Biochemist: The target is 3-hydroxyacyl-CoA dehydrogenase from leotiomyceta.

Target sequence: MAHFKPDESTFSRLKNAVVVISGAATGIGAATVKTLAKHGAKVVLGDINTEAAEKLCKEHPGLHFVQCDVTKYDDIYKLFKTAYDQHGRVDHAVSCAGIFEKGNWFDPKLTIDSVGKNSGDLQVLDVNVIGTLHFARIAAVFLREGKKAGEDKSLVLLSSVNAFRESPGLFIYQTGKHAVQGTLRSSRKPLYERDGIRVNAVCPGVTDTEMTKGIIGAFRDHGLFWQPGEAVGNVIVALQADSSIVGKAYYIEGGDAWEYEDSFYAMQPQWLGEEGTRRMRVNAEAVNRGVLTPKDD

Starting binder: SEELTYDELVERQKDIAEDLFDERGVDEGDRDEWFNFVKFFAFMIAEAPDMSSDETLELFYKMMSNFLDVQLGN

Structure prediction before any mutation:
Amino acid sequence: MAHFKPDESTFSRLKNAVVVISGAATGIGAATVKTLAKHGAKVVLGDINTEAAEKLCKEHPGLHFVQCDVTKYDDIYKLFKTAYDQHGRVDHAVSCAGIFEKGNWFDPKLTIDSVGKNSGDLQVLDVNVIGTLHFARIAAVFLREGKKAGEDKSLVLLSSVNAFRESPGLFIYQTGKHAVQGTLRSSRKPLYERDGIRVNAVCPGVTDTEMTKGIIGAFRDHGLFWQPGEAVGNVIVALQADSSIVGKAYYIEGGDAWEYEDSFYAMQPQWLGEEGTRRMRVNAEAVNRGVLTPKDD
Amino acid sequence: SEELTYDELVERQKDIAEDLFDERGVDEGDRDEWFNFVKFFAFMIAEAPDMSSDETLELFYKMMSNFLDVQLGN
């Protein structure tokens, strides 16, 4: 059964755990931080929104804010370095920074002349893709530093239902969230096998945040699914608290969560048939064993 | 009456949003992002019940107005 229910009784396992979170001043990140603080974790949070972050720190003692623009590599490094200098370790990292669609990438008013004049604005990818890759790269180094056998270390990525479900009109945003899903799929095995770092993702639908608050009522009034930020935050914390969860992604809609990755691969025979699945898995197994990098004998 | 195309709806929604932005004194730097945000969710809602063009425009107006009330602290 893919249905996943966070078990809050496990959250106490995060007491004194050192957690680094980007995009944490508002929305899903803030909900996550509040839950972590409630259970005694040591949280160093990064965001560009200084006012919101300082308000959060006043309301929840034990938080430490570092101003961090995830499009600036040095800011991400400083965020992790601050946590490491303060606590001597980093146990969990959560990449929650993200922005929504800007512009109209396939504007029907574009002409041969106008499309030749500029390459458009890809800031959404700078934040959502490049920022995530940089965060994950830096996180992996700090998470493995000083790690002893049996210690639990994890990285959680914020993807989206838009890594799975078609959303026409979200030309750049949806592309970016597929890339975040690709980050999970490309990193989860090597980071776990080499360094014991668990990489997981959350893939939420419409979530009540400071940005969406003005539109949530319309969803409720029209019988569409939405969820409080805490529903997503509780899944993130549960993934951190459960050392048995490795390389998974959780689709979260209407406040409930489902594991997506295992189900996706299990269902491949339904879509590819027996032979298509066999061919895909034969090559995937060979890559995993390193057959494509022959050994000199 | 005839239904509007997607592009005609977007142009009408942009006119609605710019009027609201002017009335509320919204910073120029926020307008594009906030318009696209509300536009997307209004269309998402309108597709679920298969709304008419008039209903879609009214929904957008209400959603944009309420979004601005929340974002501007009114």

Structural biologist: All structures and outcomes here are computed predictions, so real binding may differ.

Biochemist: What do F41I, I45R and M51F do to the binder? F41 touches the target's F100, V206, I215 and F219, I45 meets its A218, F219, H222 and L224, and M51 its H222.

Structural biologist: The mutant scores far below the starting binder, with no reliable pose. Shrinking one hydrophobic side chain and putting a charge in place of another probably suits this largely nonpolar surface poorly, though the effects cannot be separated.

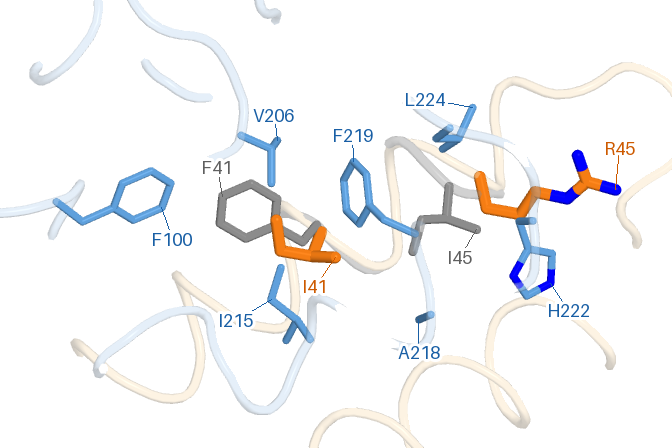
I45R and F41I overlaid on the earlier pose near target F100, I215 and F219, with old side chains gray, new ones orange and target residues blue. The close-ups each come from a single predicted structure, whose polar contacts are dashed; the text follows the consensus of the predictions, so the two can differ.

Biochemist: What about D32Q, E33P and L59I? D32 hydrogen-bonds to the backbone of target G103, E33 rests against target K102, and L59 grazes target H222.

Structural biologist: Predicted binding is reduced, and the placement is again uncertain. Proline may disrupt the binder's second helix, but it is not tested alone.

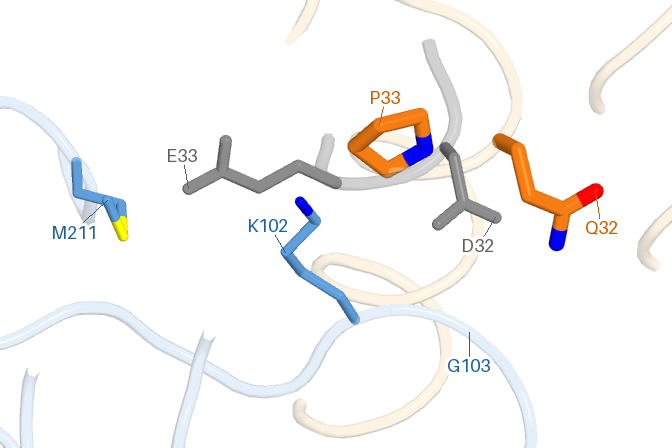
E33P and D32Q near target K102, G103 and M211.

Biochemist: And E11D? In the first helix, E11 forms a salt bridge with target K109.

Structural biologist: This mutant is predicted to bind better and becomes the parent sequence. D11 keeps the same bridge, so the contacts do not explain the gain. Perhaps the shorter side chain loses less freedom on pairing.

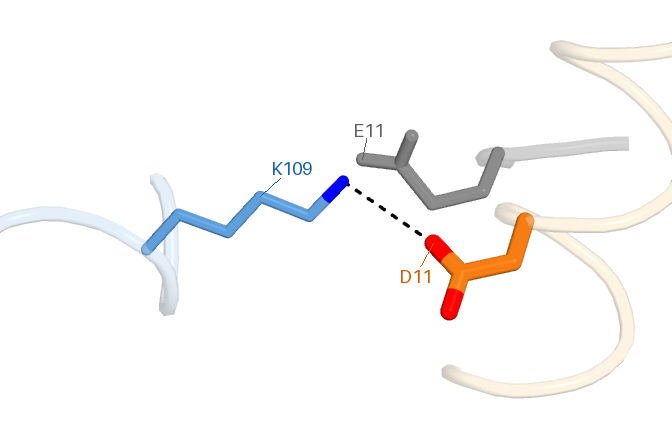
E11D beside target K109.

Biochemist: How do D32E, F40H and V70A fare? D32 now just brushes target G103, F40 contacts target F100, S167 and L170, and V70 covers target K213 and G214.

Structural biologist: Together they are predicted to destabilize the complex. E32 hydrogen-bonds to G103, but H40 loses S167, A70 loses G214, and binder N66 loses its hydrogen bond to the G214 backbone. These losses apparently outweigh the gains, which include new hydrogen bonds from binder E33 and N36.

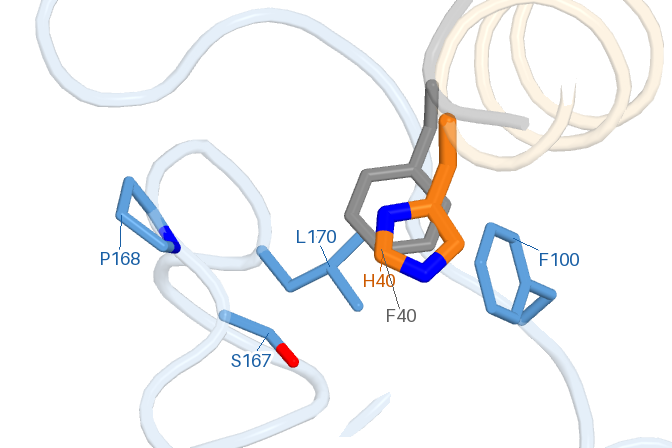
F40H among target F100, S167, P168 and L170.

Biochemist: What does F37V do? F37, in the second helix, lies against target F100, M211 and T212.

Structural biologist: It scores below the parent sequence. Valine keeps F100 and M211 but misses T212, suggesting it is too short to fill the site.

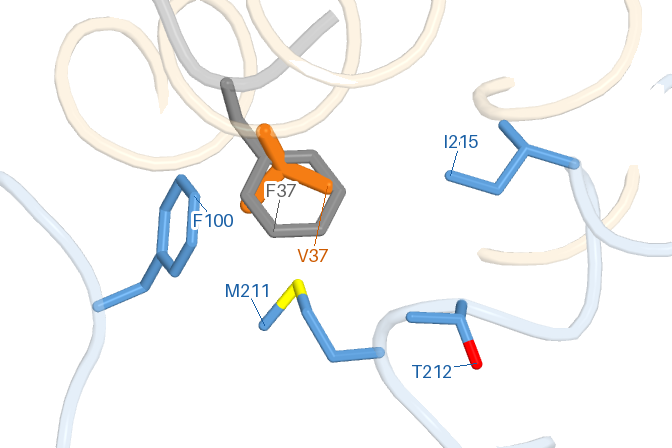
F37V near target F100, M211 and T212.

Biochemist: And F37N, replacing the same ring against those three target residues?

Structural biologist: Predicted binding is greatly reduced. N37 touches F100 and hydrogen-bonds to the M211 backbone, while binder N66 loses its bond to target G214. One new hydrogen bond probably cannot repay burying a small polar amide among hydrophobic neighbors.

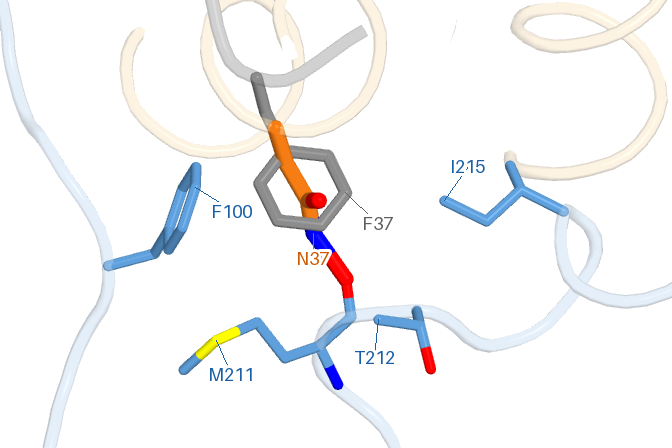
F37N near target F100, M211 and T212.

Biochemist: What happens with D32E, M44Q and F67L? M44 rests on target F219, while D32 skims target G103 and F67 skims target M211, G214 and I215.

Structural biologist: The mutant is predicted to bind worse. E32 gains a hydrogen bond to the G103 backbone, Q44 only grazes target R165 and F219, and L67 remains in light contact. Thinner packing may be responsible, but no substitution can be singled out.

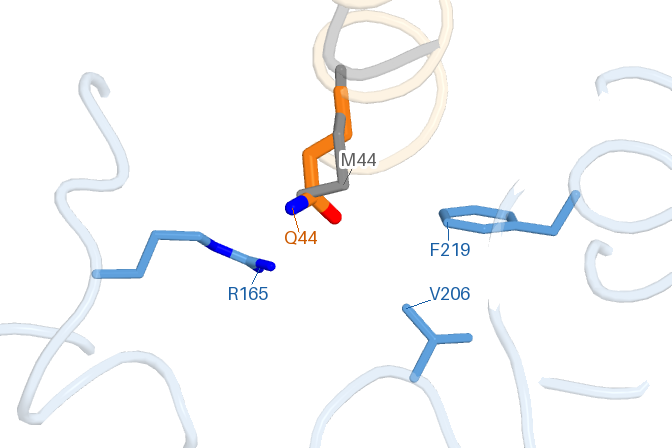
M44Q near target R165, V206 and F219.

Biochemist: Suppose M44Q comes with K39R and P49I? M44 sits on target F219, and neither K39 nor P49 has a consistent target partner.

Structural biologist: Predicted binding is improved, and all three enter the parent sequence. I49 now contacts target H222, R39 finds no lasting partner, and Q44 makes only glancing contacts. Isoleucine may help by adding surface and removing a helical proline, although its contribution is not isolated.

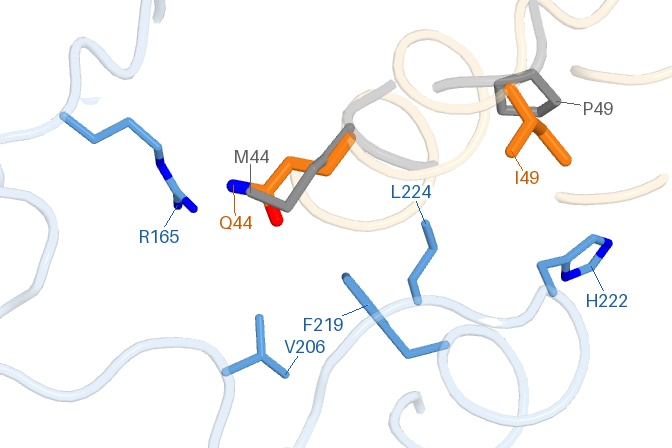
M44Q and P49I near target F219, H222 and L224.

Biochemist: What about D7W, F37L and F41H? D7 has no regular contact, F37 meets target F100, M211 and T212, and F41 meets target F100, I215 and F219.

Structural biologist: This combination scores above the parent sequence and replaces it. W7 reaches target P108 and F171, while L37 and H41 keep their predecessors' partners. Binder D11 regains its bridge to target K109, and binder E33 hydrogen-bonds to the target's F100 backbone. The tryptophan's added hydrophobic patch is a plausible cause, but the credit belongs to the set.

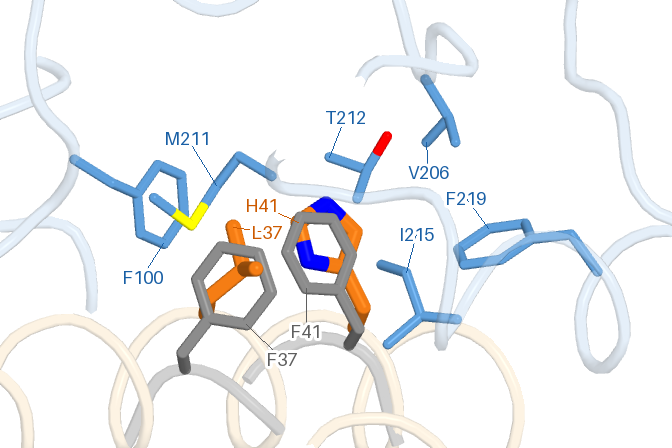
F41H and F37L among target F100, M211, I215 and F219.

Biochemist: How does V70A behave alone? V70, in the third helix, lies over target K213 and G214.

Structural biologist: It is predicted to destabilize the complex. Alanine retains only K213, and binder N66 again loses its bond to G214. Valine's bulk probably keeps this end of the helix seated.

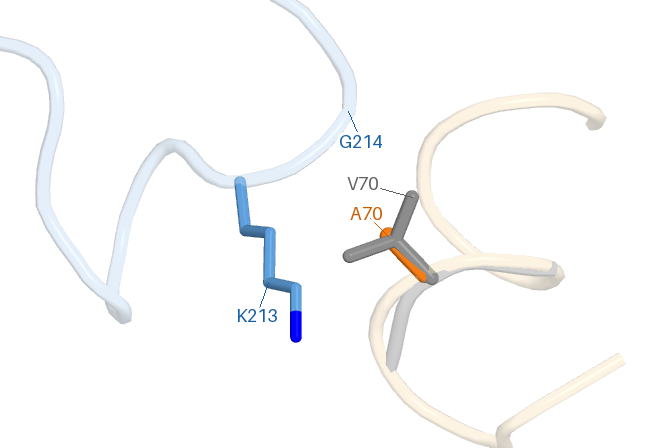
V70A beside target K213 and G214.

Biochemist: And L37M, M63L and F67L? L37 touches target F100, M211 and T212, M63 touches target I215 and A218, and F67 touches M211.

Structural biologist: The mutant scores below the parent sequence. M37 adds I215 and L63 keeps both partners, but L67 hardly reaches M211, and binder V70 slips off target G214. Looser packing along the third helix may outweigh the added contact.

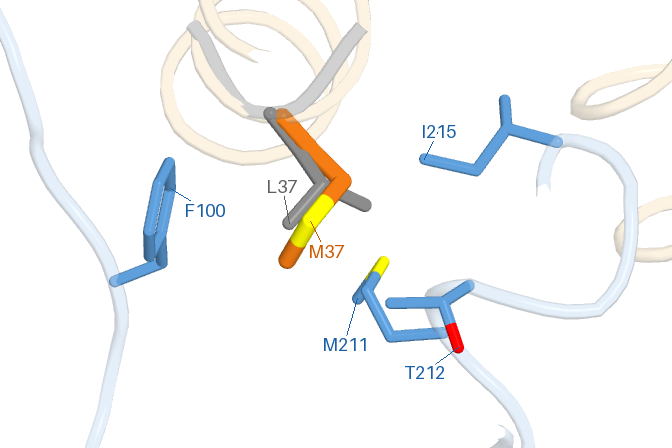
L37M among target F100, M211, T212 and I215.

Biochemist: What of A48V? A48 sits against target L224.

Structural biologist: Predicted binding is reduced. Valine touches the same residue, so the contacts offer no explanation. Its branched side chain may crowd the site or suit the helix less well.

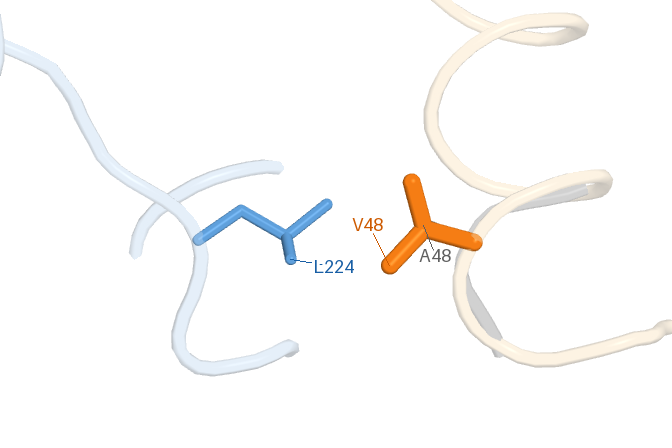
A48V beside target L224.

Biochemist: What does F40H do by itself? F40 contacts target F100, S167 and L170.

Structural biologist: Predicted binding is essentially unchanged, and the parent sequence keeps F40. H40 loses S167 and binder H41 loses F100, while binder Y6 picks up target P168 and G169, and binder W7 adds target N104. Gains and losses may cancel.

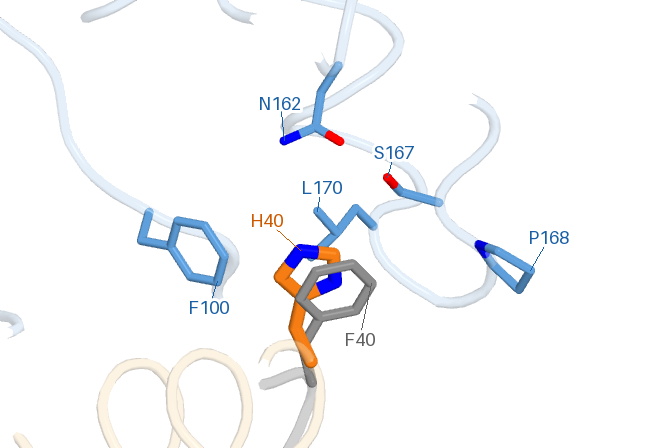
F40H near target F100, S167, P168 and L170.

Biochemist: And D15E? D15, in the first helix, has no persistent contact with the target.

Structural biologist: It scores about level with the parent sequence and is not kept. E15 has no partner either, so a substitution that preserves the charge probably matters little here.

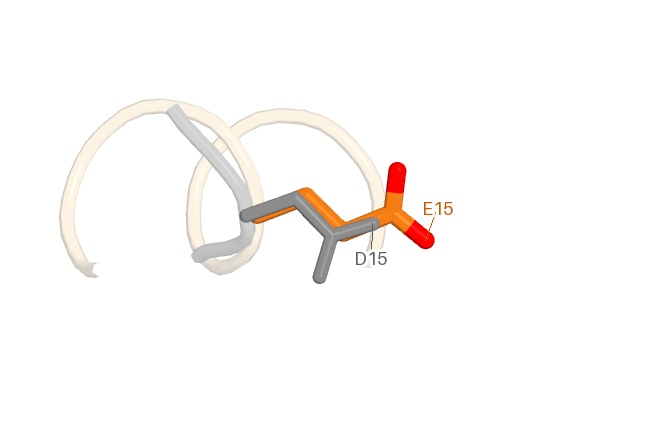
D15E, with no target residue close enough to draw.

Biochemist: How about D32Y, E33W and L37V? D32 and E33 both touch target K102 and hydrogen-bond to the target backbone at G103 and F100, respectively. L37 meets target F100, M211 and T212.

Structural biologist: This mutant is predicted to bind worse. Y32 lies against target G103 and N104, and W33 against F100 and M211, but both hydrogen bonds disappear, and V37 again misses T212. The aromatic contacts apparently cannot cover those losses.

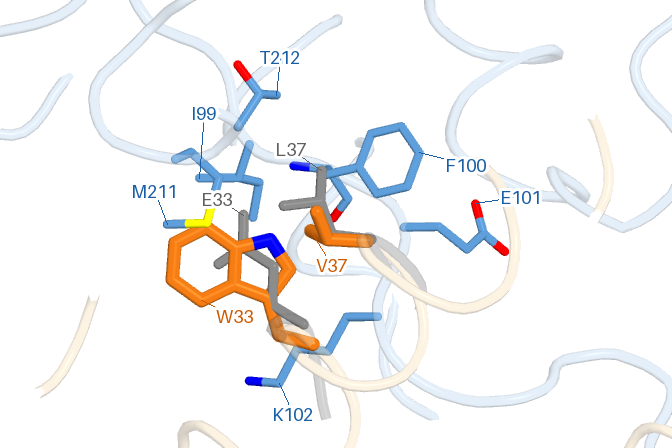
E33W and L37V near target F100, K102, M211 and T212.

Biochemist: What follows from I49A, F67V and Q71F? I49 contacts target H222, F67 contacts target M211, and Q71 hydrogen-bonds to the backbone of target E210.

Structural biologist: They are predicted to destabilize the complex. A49 scarcely reaches H222, V67 shifts to target G214, which binder V70 loses, and F71 has no stable contact. Any of these changes could contribute.

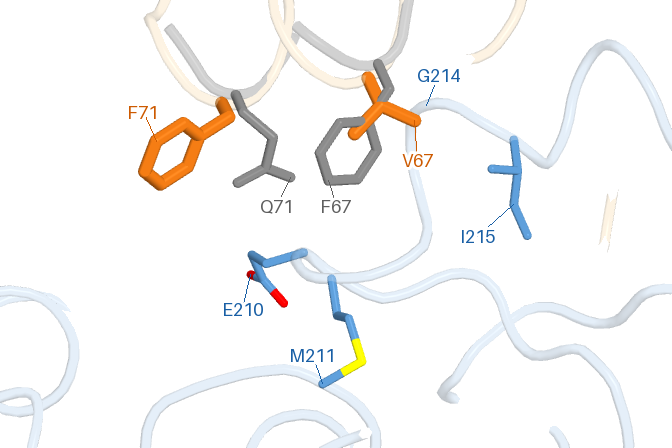
F67V and Q71F near target E210, M211 and G214.

Biochemist: And W34L, I49Q and L59R? W34 brushes target M211, I49 rests on target H222, and L59 grazes that same histidine.

Structural biologist: The mutant scores far below the parent sequence. Q49 and R59 both contact H222, with Q49 hydrogen-bonding to its backbone, but binder M51 loses H222, L34 has no partner, and binder H41 loses target F100. These mixed changes do not readily explain so large a drop. Removing three bulky hydrophobic side chains might also disturb the binder's own packing.

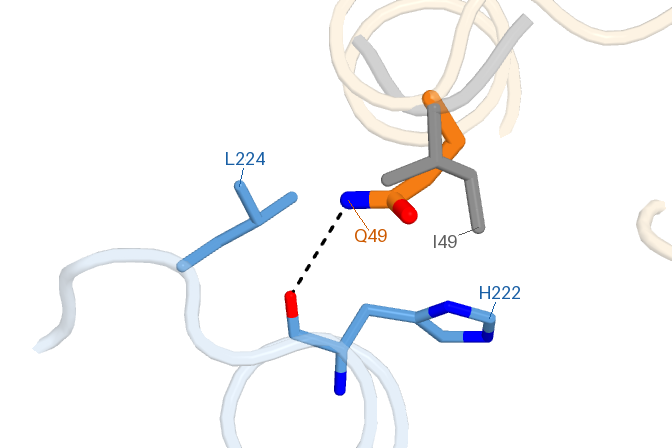
I49Q beside target H222 and L224.

Biochemist: Which design comes out best overall?

Structural biologist: The one carrying D7W, E11D, F37L, K39R, F41H, M44Q and P49I. It scores far above the starting binder, and its interface is predicted with confidence.

Final sequence: SEELTYWELVDRQKDIAEDLFDERGVDEGDRDEWFNLVRFHAFQIAEAIDMSSDETLELFYKMMSNFLDVQLGN

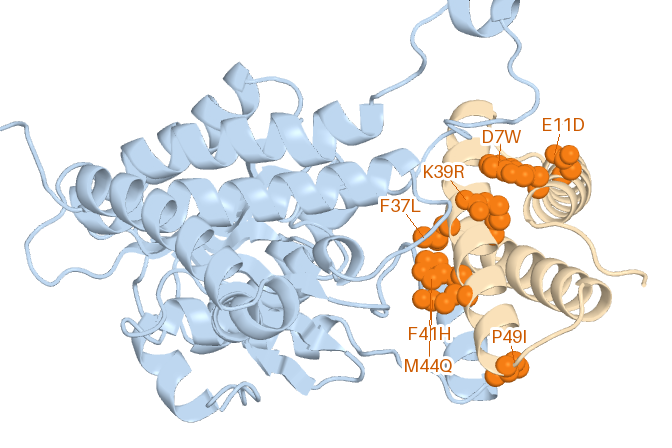
The final complex, with the target pale blue, the binder pale orange and side chains that differ from the start as orange spheres.

Biochemist: What does this target want from a binder?

Structural biologist: The predictions favor a largely hydrophobic second helix laid across target F100 and the stretch from M211 to L224. Binder position 37 does well with leucine or phenylalanine, worse with valine and much worse with asparagine. Rings at 40 and 41 contact F100, and histidine is tolerated at either. Further along, binder I45, A48 and I49 cover target H222 and L224, with alanine preferred over valine at 48.

In the binder's third helix, M63, F67 and V70 supply nonpolar contacts, with the clearest evidence for valine over alanine at 70. Around this core, the favored design keeps polar side chains at 32, 33, 36, 66 and 71 for hydrogen bonds to the target backbone. Its first helix offers aspartate at 11 to target K109 and tryptophan at 7 to target P108 and F171, though W7, like I49, is supported only as part of a group.

Also on evidence from combined substitutions, the predictions argue against proline at 33, aromatics at 32 and 33, arginine at 45 or 59, and smaller side chains at 67. They generally disfavor giving up a well-fitted hydrophobic contact to gain a hydrogen bond.